User: How does this 71-residue minibinder sit on its target, a glutathione S-transferase from Hoeflea?

Target: MTPAQTSAQVSLIGADYSVYSRIARIALNLKGVTFDFVPLDVFAADGPEKARLAGHPFGKIPILRHGKRVVFETLAIARYIDQAFEGPLLQPENPADRARMNQIVAIVDTQVYPVLVWGLHVPKSEGHNPEPGMIDKGGSILSVLDDLAGKPWLCGTQPSLADAYLAASMEYILDSAVGDLFPQHAPRLWNWWQHAQRSLHVS

Starting design: MPPFESEEEFERSFAEFEAEYRRWLKALGLSDEQIDESVERARRIYRRDPNAERRIRRRAFFLAEHLGRGV

Co-folded model of the target and the binder:
């Protein structure tokens, strides 16, 4: 056994602005993994081509390299990080808690990202109003997540992939048309964010 | 401050952006129909703001990820 050689280099290929790159970074940090961050701007003219050459067959980010292994798709990356590296488990073993983790992860993918990030943050960042009904829809999504939230972490006493997923979007949610109303819609998530921001090194 | 003085000026400027944009969309795996749709949406944005190249790409990327259609 060659223990020094089994500590293969870890690289995260992504972008600082990318919610999904941020999720992977938070998961690596929670495991205490040292990694190189390799910037790749997917919106540059050659970005998707570079991403395909780096190993993402659909020209996207993030991409995780661990020695010879290349992993793409953020949830696959996050679960690989949890299982391949020592450190606290990021996925509850209890089925009910894991189901709650998976619900929050899925809501981030299907609701938070398209509505709160792209439907509310992006228009504000460009000086535009959101489409009609988008603020109400965002508030409803926050209320659903607030009902699911445990404490001190979203799925219990330890951080999980649910915390990594939601925390990665929080900066954008707060800088959106619904941001000023966040504590009203989601008081438990607001309480969670007060400590999660520092603990997860989101910003 | 005015984006373009004529249709000819607009078409010339947009043609350079369009060629690169189509390659970018193809690298993302969009079909020819999705690419054509995305170019038409981009044309409307570009006409009003030729400096919107990055915003055009961001919107197309989002739609390709979540709606299953090119924009």
């Amino acid at each position: 056994m060659t223990p020094a050689q089994t500590s293969a280099q870890v690289s995260l290929i992504g972008a600082d602005y990318s919610v999904y790159s941020r999720i992977a970074r938070i998961a690596l940090n929670l495991k205490g993994v040292t990694f190189d961050f390799v910037p790749l701007d997917v919106f540059a003219a050659d970005g998707p081509e570079k991403a395909r050459l780096a190993g993402h067959p659909f020209g996207k980010i993030p991409i995780l390299r661990h020695g010879k292994r290349v992993v793409f798709e953020t949830l696959a990356i996050a679960r690989y990080i949890d299982q391949a590296f020592e450190g606290p488990l990021l996925q509850p073993e209890n089925p009910a808690d894991r189901a709650r983790m998976n619900q929050i992860v899925a809501i981030v993918d299907t609701q938070v990202y398209p509505v709160l990030v792209w439907g509310l943050h992006v228009p504000k960042s460009e000086g535009h109003n959101p489409e009609p009904g988008m603020i109400d829809k965002g508030g409803s999504i926050l209320s659903v997540l607030d009902d699911l939230a445990g404490k001190p972490w979203l799925c219990g006493t330890q951080p999980s992939l649910a915390d990594a997923y939601l925390a990665a979007s929080m900066e954008y949610i707060l800088d959106s048309a619904v941001g000023d109303l966040f504590p009203q819609h989601a008081p438990r998530l607001w309480n969670w964010w007060q400590h999660a921001q520092r603990s997860l090194h989101v910003s | 401050m005015p984006p373009f003085e004529s249709e000819e000026e607009f078409e010339r400027s947009f043609a350079e952006f369009e060629a690169e944009y189509r390659r970018w969309l193809k690298a993302l795996g969009l079909s020819d129909e999705q690419i054509d749709e995305s170019v038409e949406r981009a044309r409307r944005i570009y006409r009003r703001d030729p400096n919107a190249e990055r915003r055009i790409r961001r919107r197309a990327f989002f739609l390709a990820e979540h709606l299953g259609r090119g924009v």

Advisor: Every structure and binding outcome here is a computational prediction, not a measurement. On binder helix 1, Trp24 and Leu28 cover the target's stretch from Val42 to Pro48. On helix 3, Arg54, Arg57, Arg58 and Phe61 surround target Phe43, while Phe62 and His66 reach the target helix carrying Tyr113 and Trp118.

User: Does binding get worse or better with Arg58Ile, Arg59Lys and Phe61Leu?

Advisor: Much worse, most likely. Binder Arg58 pairs with target Glu126, Arg59 grazes Trp118, and Phe61 rests against Val42, Phe43 and Lys60. The variant cannot be placed reliably, perhaps because it loses both a salt bridge and an aromatic ring.

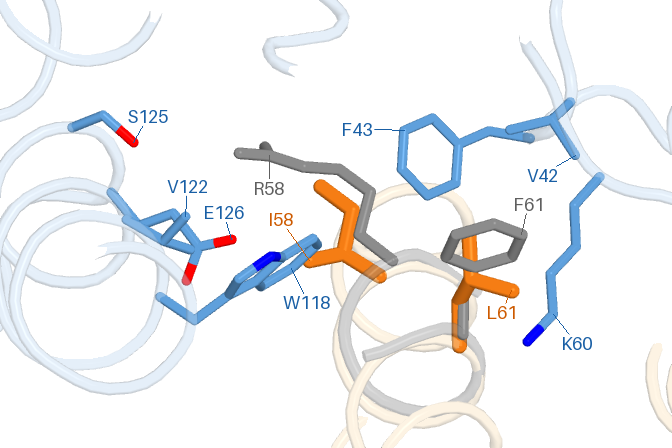
Arg58Ile and Phe61Leu near target Phe43 and Glu126, with old side chains gray, new ones orange and target residues blue. Each close-up shows one of several predicted models, with close polar atoms joined by dashes; the text follows the consensus of the predictions, so the two can differ.

User: Does Phe61Tyr make a better or a worse binder?

Advisor: A better one, as predicted. The ring keeps its packing, and the added hydroxyl can hydrogen-bond to the backbone of target Ile61, which probably explains the gain. This becomes the working design.

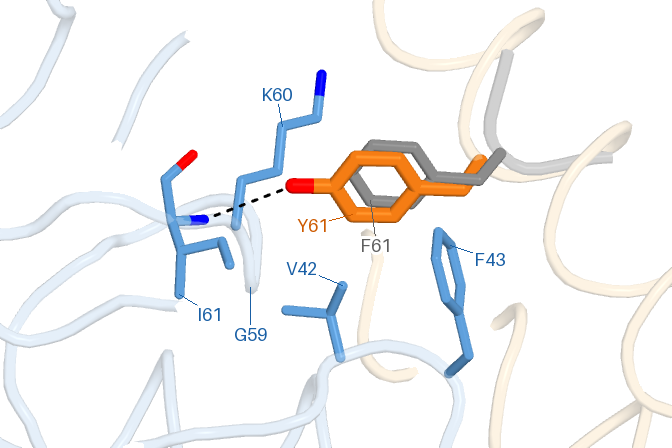
Phe61Tyr beside target Val42, Phe43 and Ile61.

User: What would you anticipate from Ala27Gln with Leu28Phe?

Advisor: A large predicted decline. Binder residue 27 still hydrogen-bonds to target Arg52, and residue 28 stays on Pro48 while trading Gly59 for Lys60. Such similar contacts leave the drop unexplained.

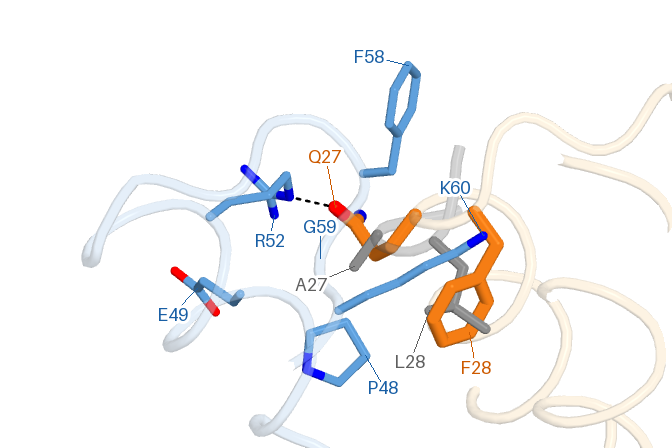
Ala27Gln and Leu28Phe near target Pro48 and Arg52.

User: Is the Leu28Met, Arg57Met and Arg59Asn variant stronger than the working design?

Advisor: No, it is modelled as far weaker, with no dependable placement. Removing the arginines may cost binder Arg57's hydrogen bond to the target Phe43 backbone and Arg59's salt bridge to Glu126, though replacing Leu28 against target Pro48 could also matter.

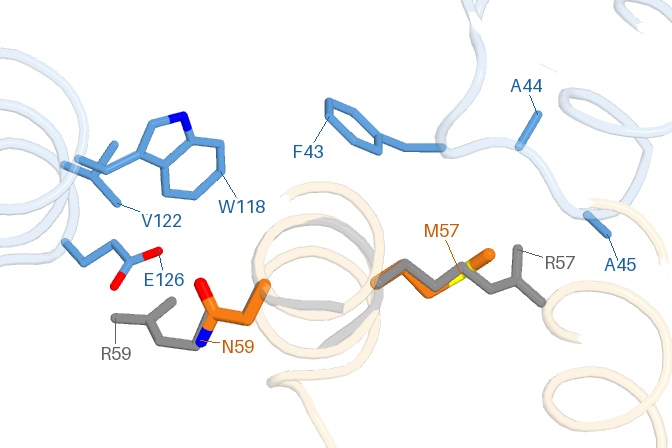
Arg57Met and Arg59Asn laid onto the earlier pose, near target Phe43 and Glu126.

User: Verdict on Val71Arg?

Advisor: Detrimental, by prediction. Neither side chain holds a lasting target contact at the binder's tail, so the contacts offer no explanation.

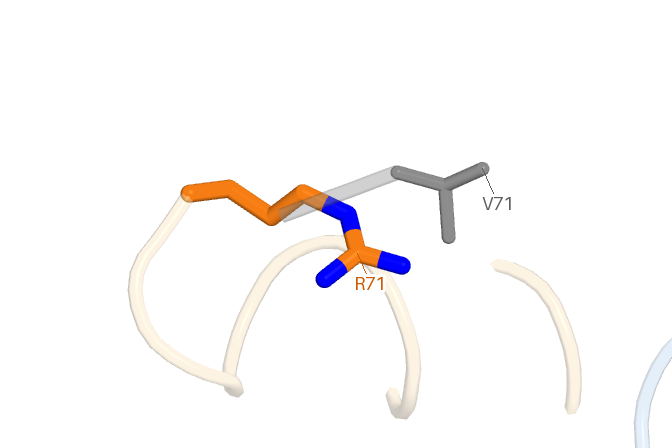
Val71Arg, with the old binder laid onto the new pose and no target residue nearby.

User: Do Tyr61Leu and Arg69Tyr give better affinity?

Advisor: No, much poorer predicted affinity, with no trustworthy pose. Leucine lacks binder Tyr61's ring and hydroxyl, and tyrosine cannot reproduce binder Arg69's salt bridge to target Asp109. Either loss could contribute.

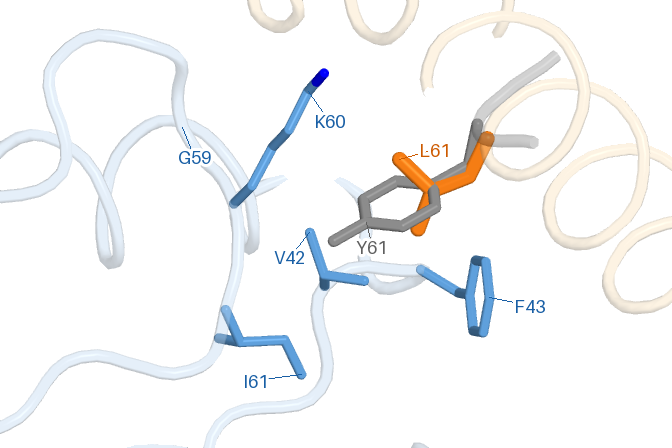
Tyr61Leu beside target Phe43 and Ile61.

User: Is binding worse or better with Ala64Ser, His66Ala and Val71Arg?

Advisor: Better, most likely, and all three join the working design. Binder Ser64 hydrogen-bonds to target Lys60, where alanine uses its backbone. Ala66 nestles against target Tyr113, Pro114 and Trp118, where histidine has no steady contact. The once free residue 71 now hydrogen-bonds with target Tyr20, Glu73, Thr74 and Asp109. Since Val71Arg alone fares worse, the accompanying mutations may let the tail settle.

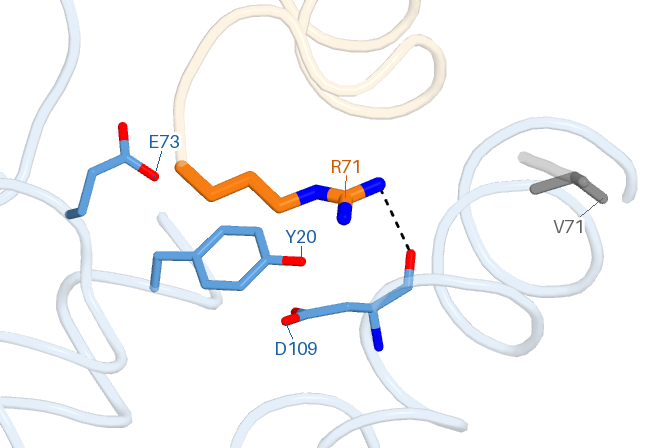
Val71Arg near target Tyr20, Glu73 and Asp109, with the old binder laid onto the new pose.

User: Do Gln34Val, Tyr61Phe and Arg71Val make a better or a worse binder?

Advisor: A far worse one, as modelled. The hydrogen bond to target Ile61 and binder Arg71's contacts disappear, and the binder shifts. Its residue 34 stays off the interface either way.

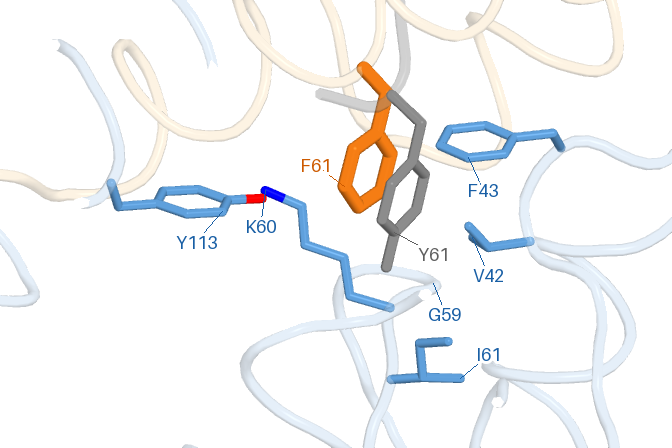
Tyr61Phe beside target Phe43 and Ile61.

User: What outcome do you expect from Ala27Leu with Leu28Ile?

Advisor: A predicted improvement, and both carry forward. Binder Ala27 only brushes target Phe58, whereas leucine lies across Pro48, Glu49 and Arg52. Ile28 keeps the contacts with target Pro48 and Lys60. Added nonpolar packing plausibly helps, though neither mutation is tested alone.

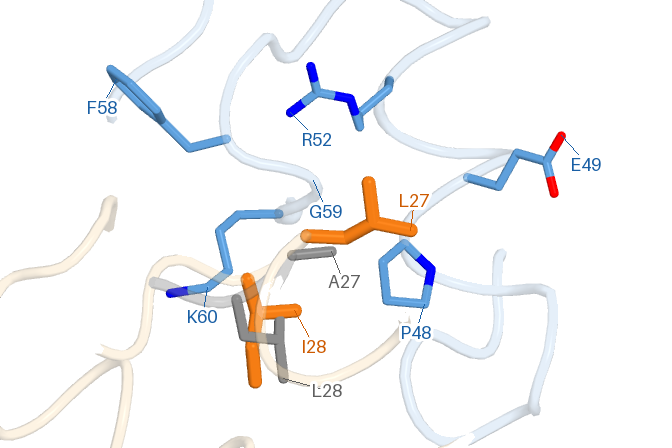
Ala27Leu and Leu28Ile near target Pro48, Glu49 and Arg52.

User: Is the Trp24Lys and Phe62Val variant a stronger binder?

Advisor: No, it is predicted to be far weaker, and its placement is uncertain. Binder Trp24 covers target Ala45 and Pro48 and hydrogen-bonds to the Ala44 backbone. Phe62 sits among target Tyr113, Val117, Trp118, Val122 and Tyr172. Charged lysine and small valine probably cover these nonpolar surfaces poorly.

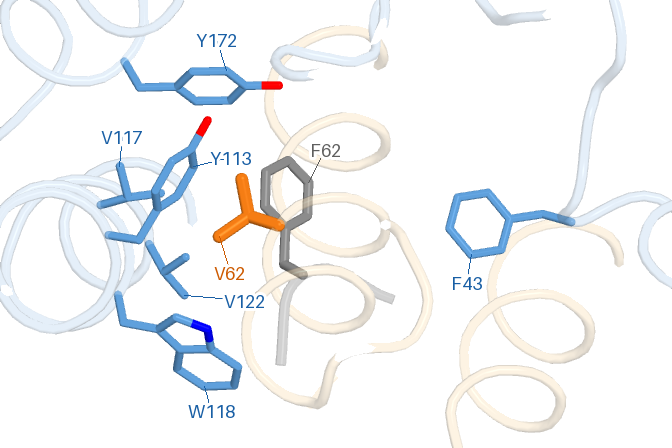
Phe62Val among target Tyr113, Trp118 and Tyr172.

User: Verdict on Arg57Lys, Tyr61Val and Arg69Met?

Advisor: Strongly detrimental in the prediction, which finds no convincing pose. Binder Arg57 and Tyr61 both lean on target Phe43, so shortening them may undermine that patch. Binder Arg69 bonds to target Lys60 through its backbone, which methionine also has.

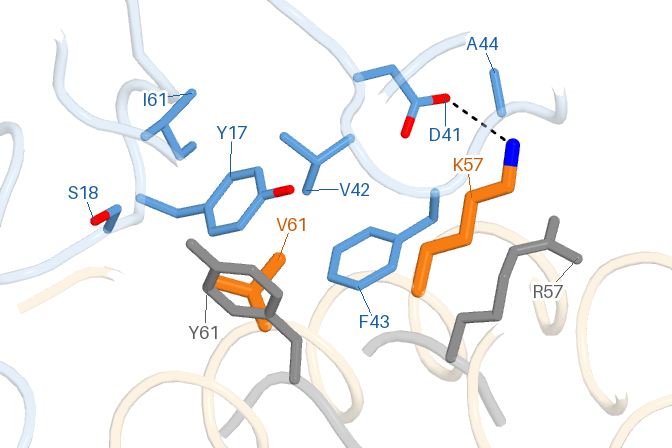
Tyr61Val and Arg57Lys around target Val42 and Phe43.

User: Do Arg57Met and Glu65Gln improve affinity over the working design?

Advisor: No, computed affinity is much poorer. Methionine only skims target Phe43, whereas arginine spans Phe43, Ala44 and Ala45. Binder residue 65 also leaves target Tyr20 and switches its hydrogen bond from Tyr113 to Lys60.

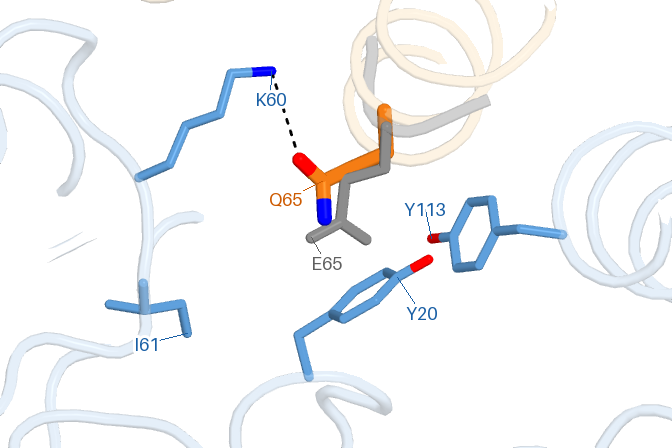
Glu65Gln near target Tyr20, Lys60 and Tyr113.

User: Does binding get worse or better with Arg57Val alone?

Advisor: Far worse, most likely. Valine still meets target Phe43 but misses Ala44 and Ala45, suggesting that arginine's long reach along this loop matters.

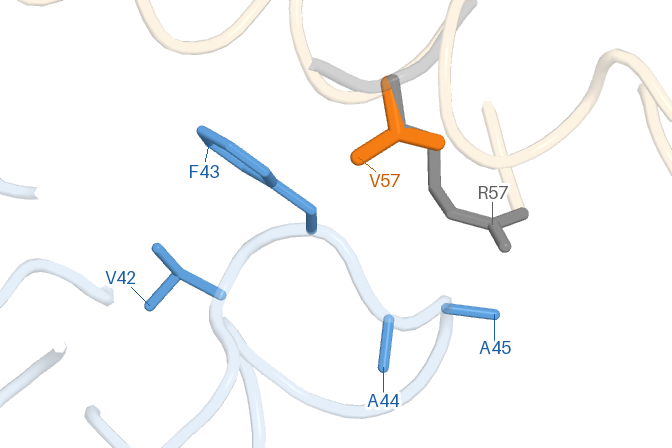
Arg57Val beside target Phe43, Ala44 and Ala45.

User: Does Glu20Ile make a better or a worse binder?

Advisor: Neither; it is predicted to stay comparable and is not kept. Glutamate hardly reaches target Ala45, and isoleucine has no regular partner. Binder Arg71 loses its hydrogen bond to target Tyr20 without evident cost.

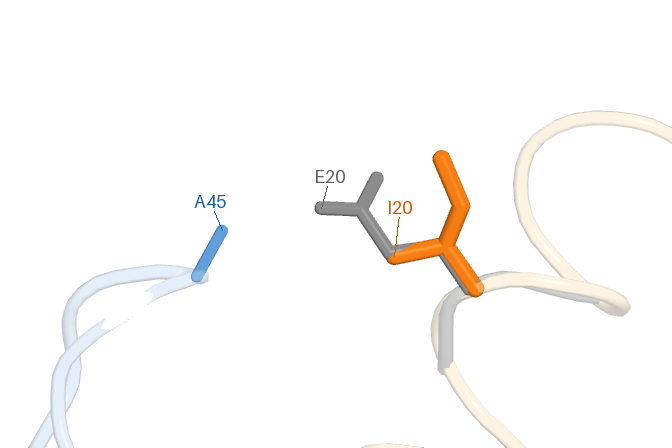
Glu20Ile near target Ala45.

User: What would you anticipate from Leu27Glu with Tyr61Phe?

Advisor: A steep predicted decline. Binder Glu27 gains a salt bridge to target Arg52 but packs less broadly than leucine, and Phe61 loses the bond to target Ile61. The new charge pair apparently cannot compensate.

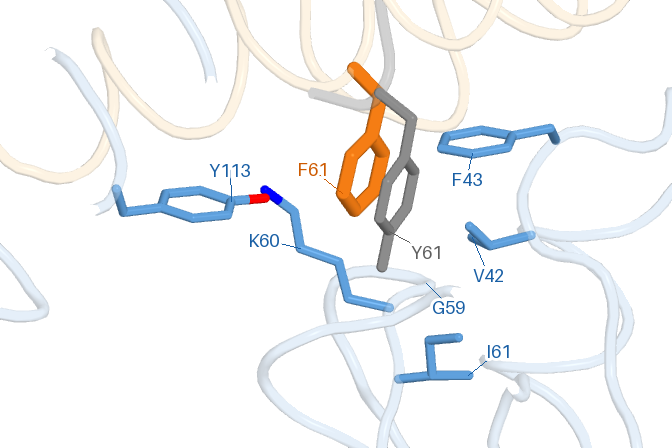
Tyr61Phe near target Lys60 and Ile61.

User: Is the Tyr61Phe and Arg71Val variant stronger than the working design?

Advisor: No, much weaker, as computed. The ring stays packed, but the bond to target Ile61 and binder Arg71's contacts vanish. Binder Arg58 also exchanges hydrogen bonds with target His121 and Ser125 for a salt bridge to Glu126.

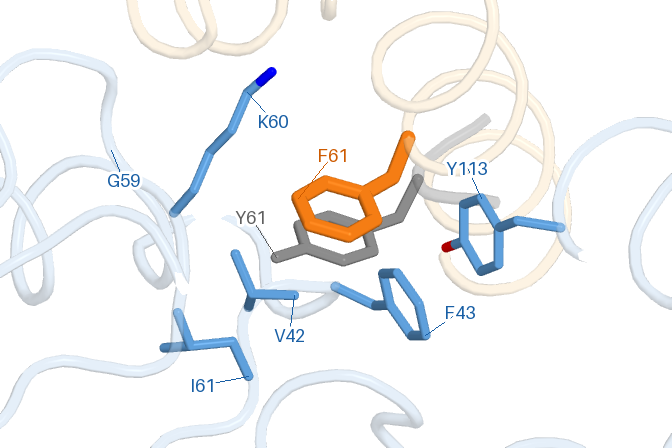
Tyr61Phe near target Val42, Phe43 and Ile61.

User: Verdict on Arg54Glu, Glu65Arg and Arg71Val?

Advisor: Highly detrimental, by prediction. Binder Arg54 pairs with target Asp41, which glutamate probably repels. Arg65 retains packing against target Tyr20 and Tyr113 while moving its hydrogen bond to the Ile61 backbone, and binder Val71 disengages. No single cause is isolated.

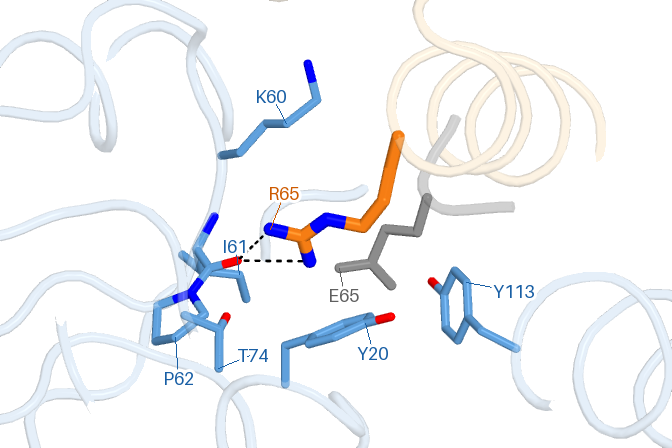
Glu65Arg near target Tyr20, Ile61 and Tyr113.

User: Do Glu20Gln, Leu63Lys and Arg71His give better affinity?

Advisor: No, about equal predicted affinity, so the working design stands. Binder Gln20 has no stable contact, and Lys63 lies against target Trp118 as leucine does. His71 loses the arginine's contacts, suggesting they are dispensable in this combination.

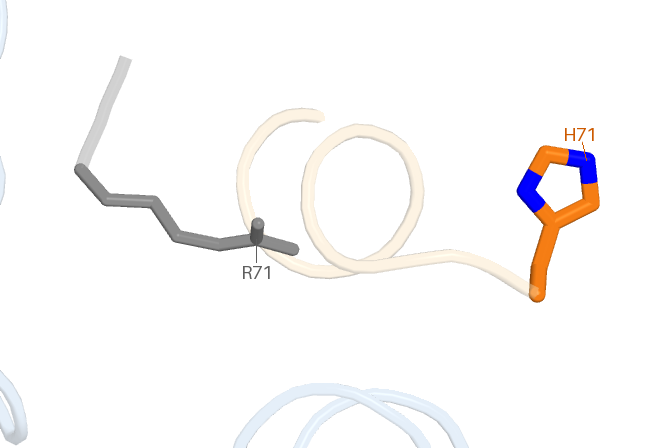
Arg71His, with the old binder laid onto the new pose and no target residue nearby.

User: Which design is best overall?

Advisor: The one carrying Ala27Leu, Leu28Ile, Phe61Tyr, Ala64Ser, His66Ala and Val71Arg. It is predicted to bind far better than the start, with a confidently modelled interface.

Final design: MPPFESEEEFERSFAEFEAEYRRWLKLIGLSDEQIDESVERARRIYRRDPNAERRIRRRAYFLSEALGRGR

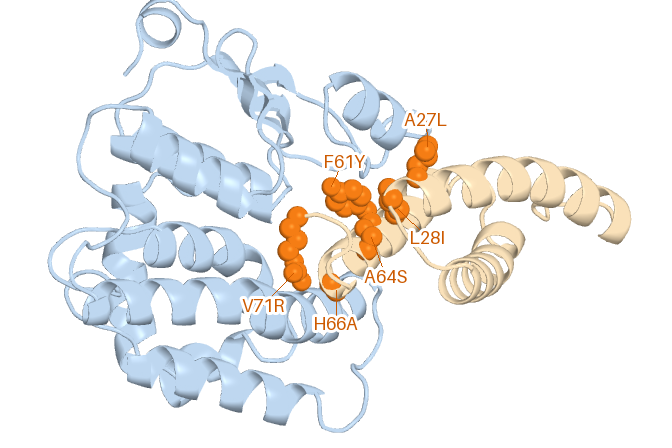
The final complex, with the target pale blue, the binder pale orange and side chains changed from the start as orange spheres.

User: What does this target want from a binder?

Advisor: Around target Phe43, the predictions favor binder Tyr61, for its ring and its bond to the Ile61 backbone, and a long Arg57. Single mutations support both choices.

Evidence from combined mutations favors large aromatics at binder positions 24 and 62, aliphatic side chains at 27 and 28 over target Pro48, and Arg54 opposite target Asp41. Small residues at binder positions 64 and 66 do well together with Arg71, although histidine at 71 is tolerated in one combination.

The predictions argue against shortening binder residue 57 or removing the hydroxyl at 61. Less directly, they disfavor polar side chains at 27, a negative charge at 54, and losing the rings at 24 and 62.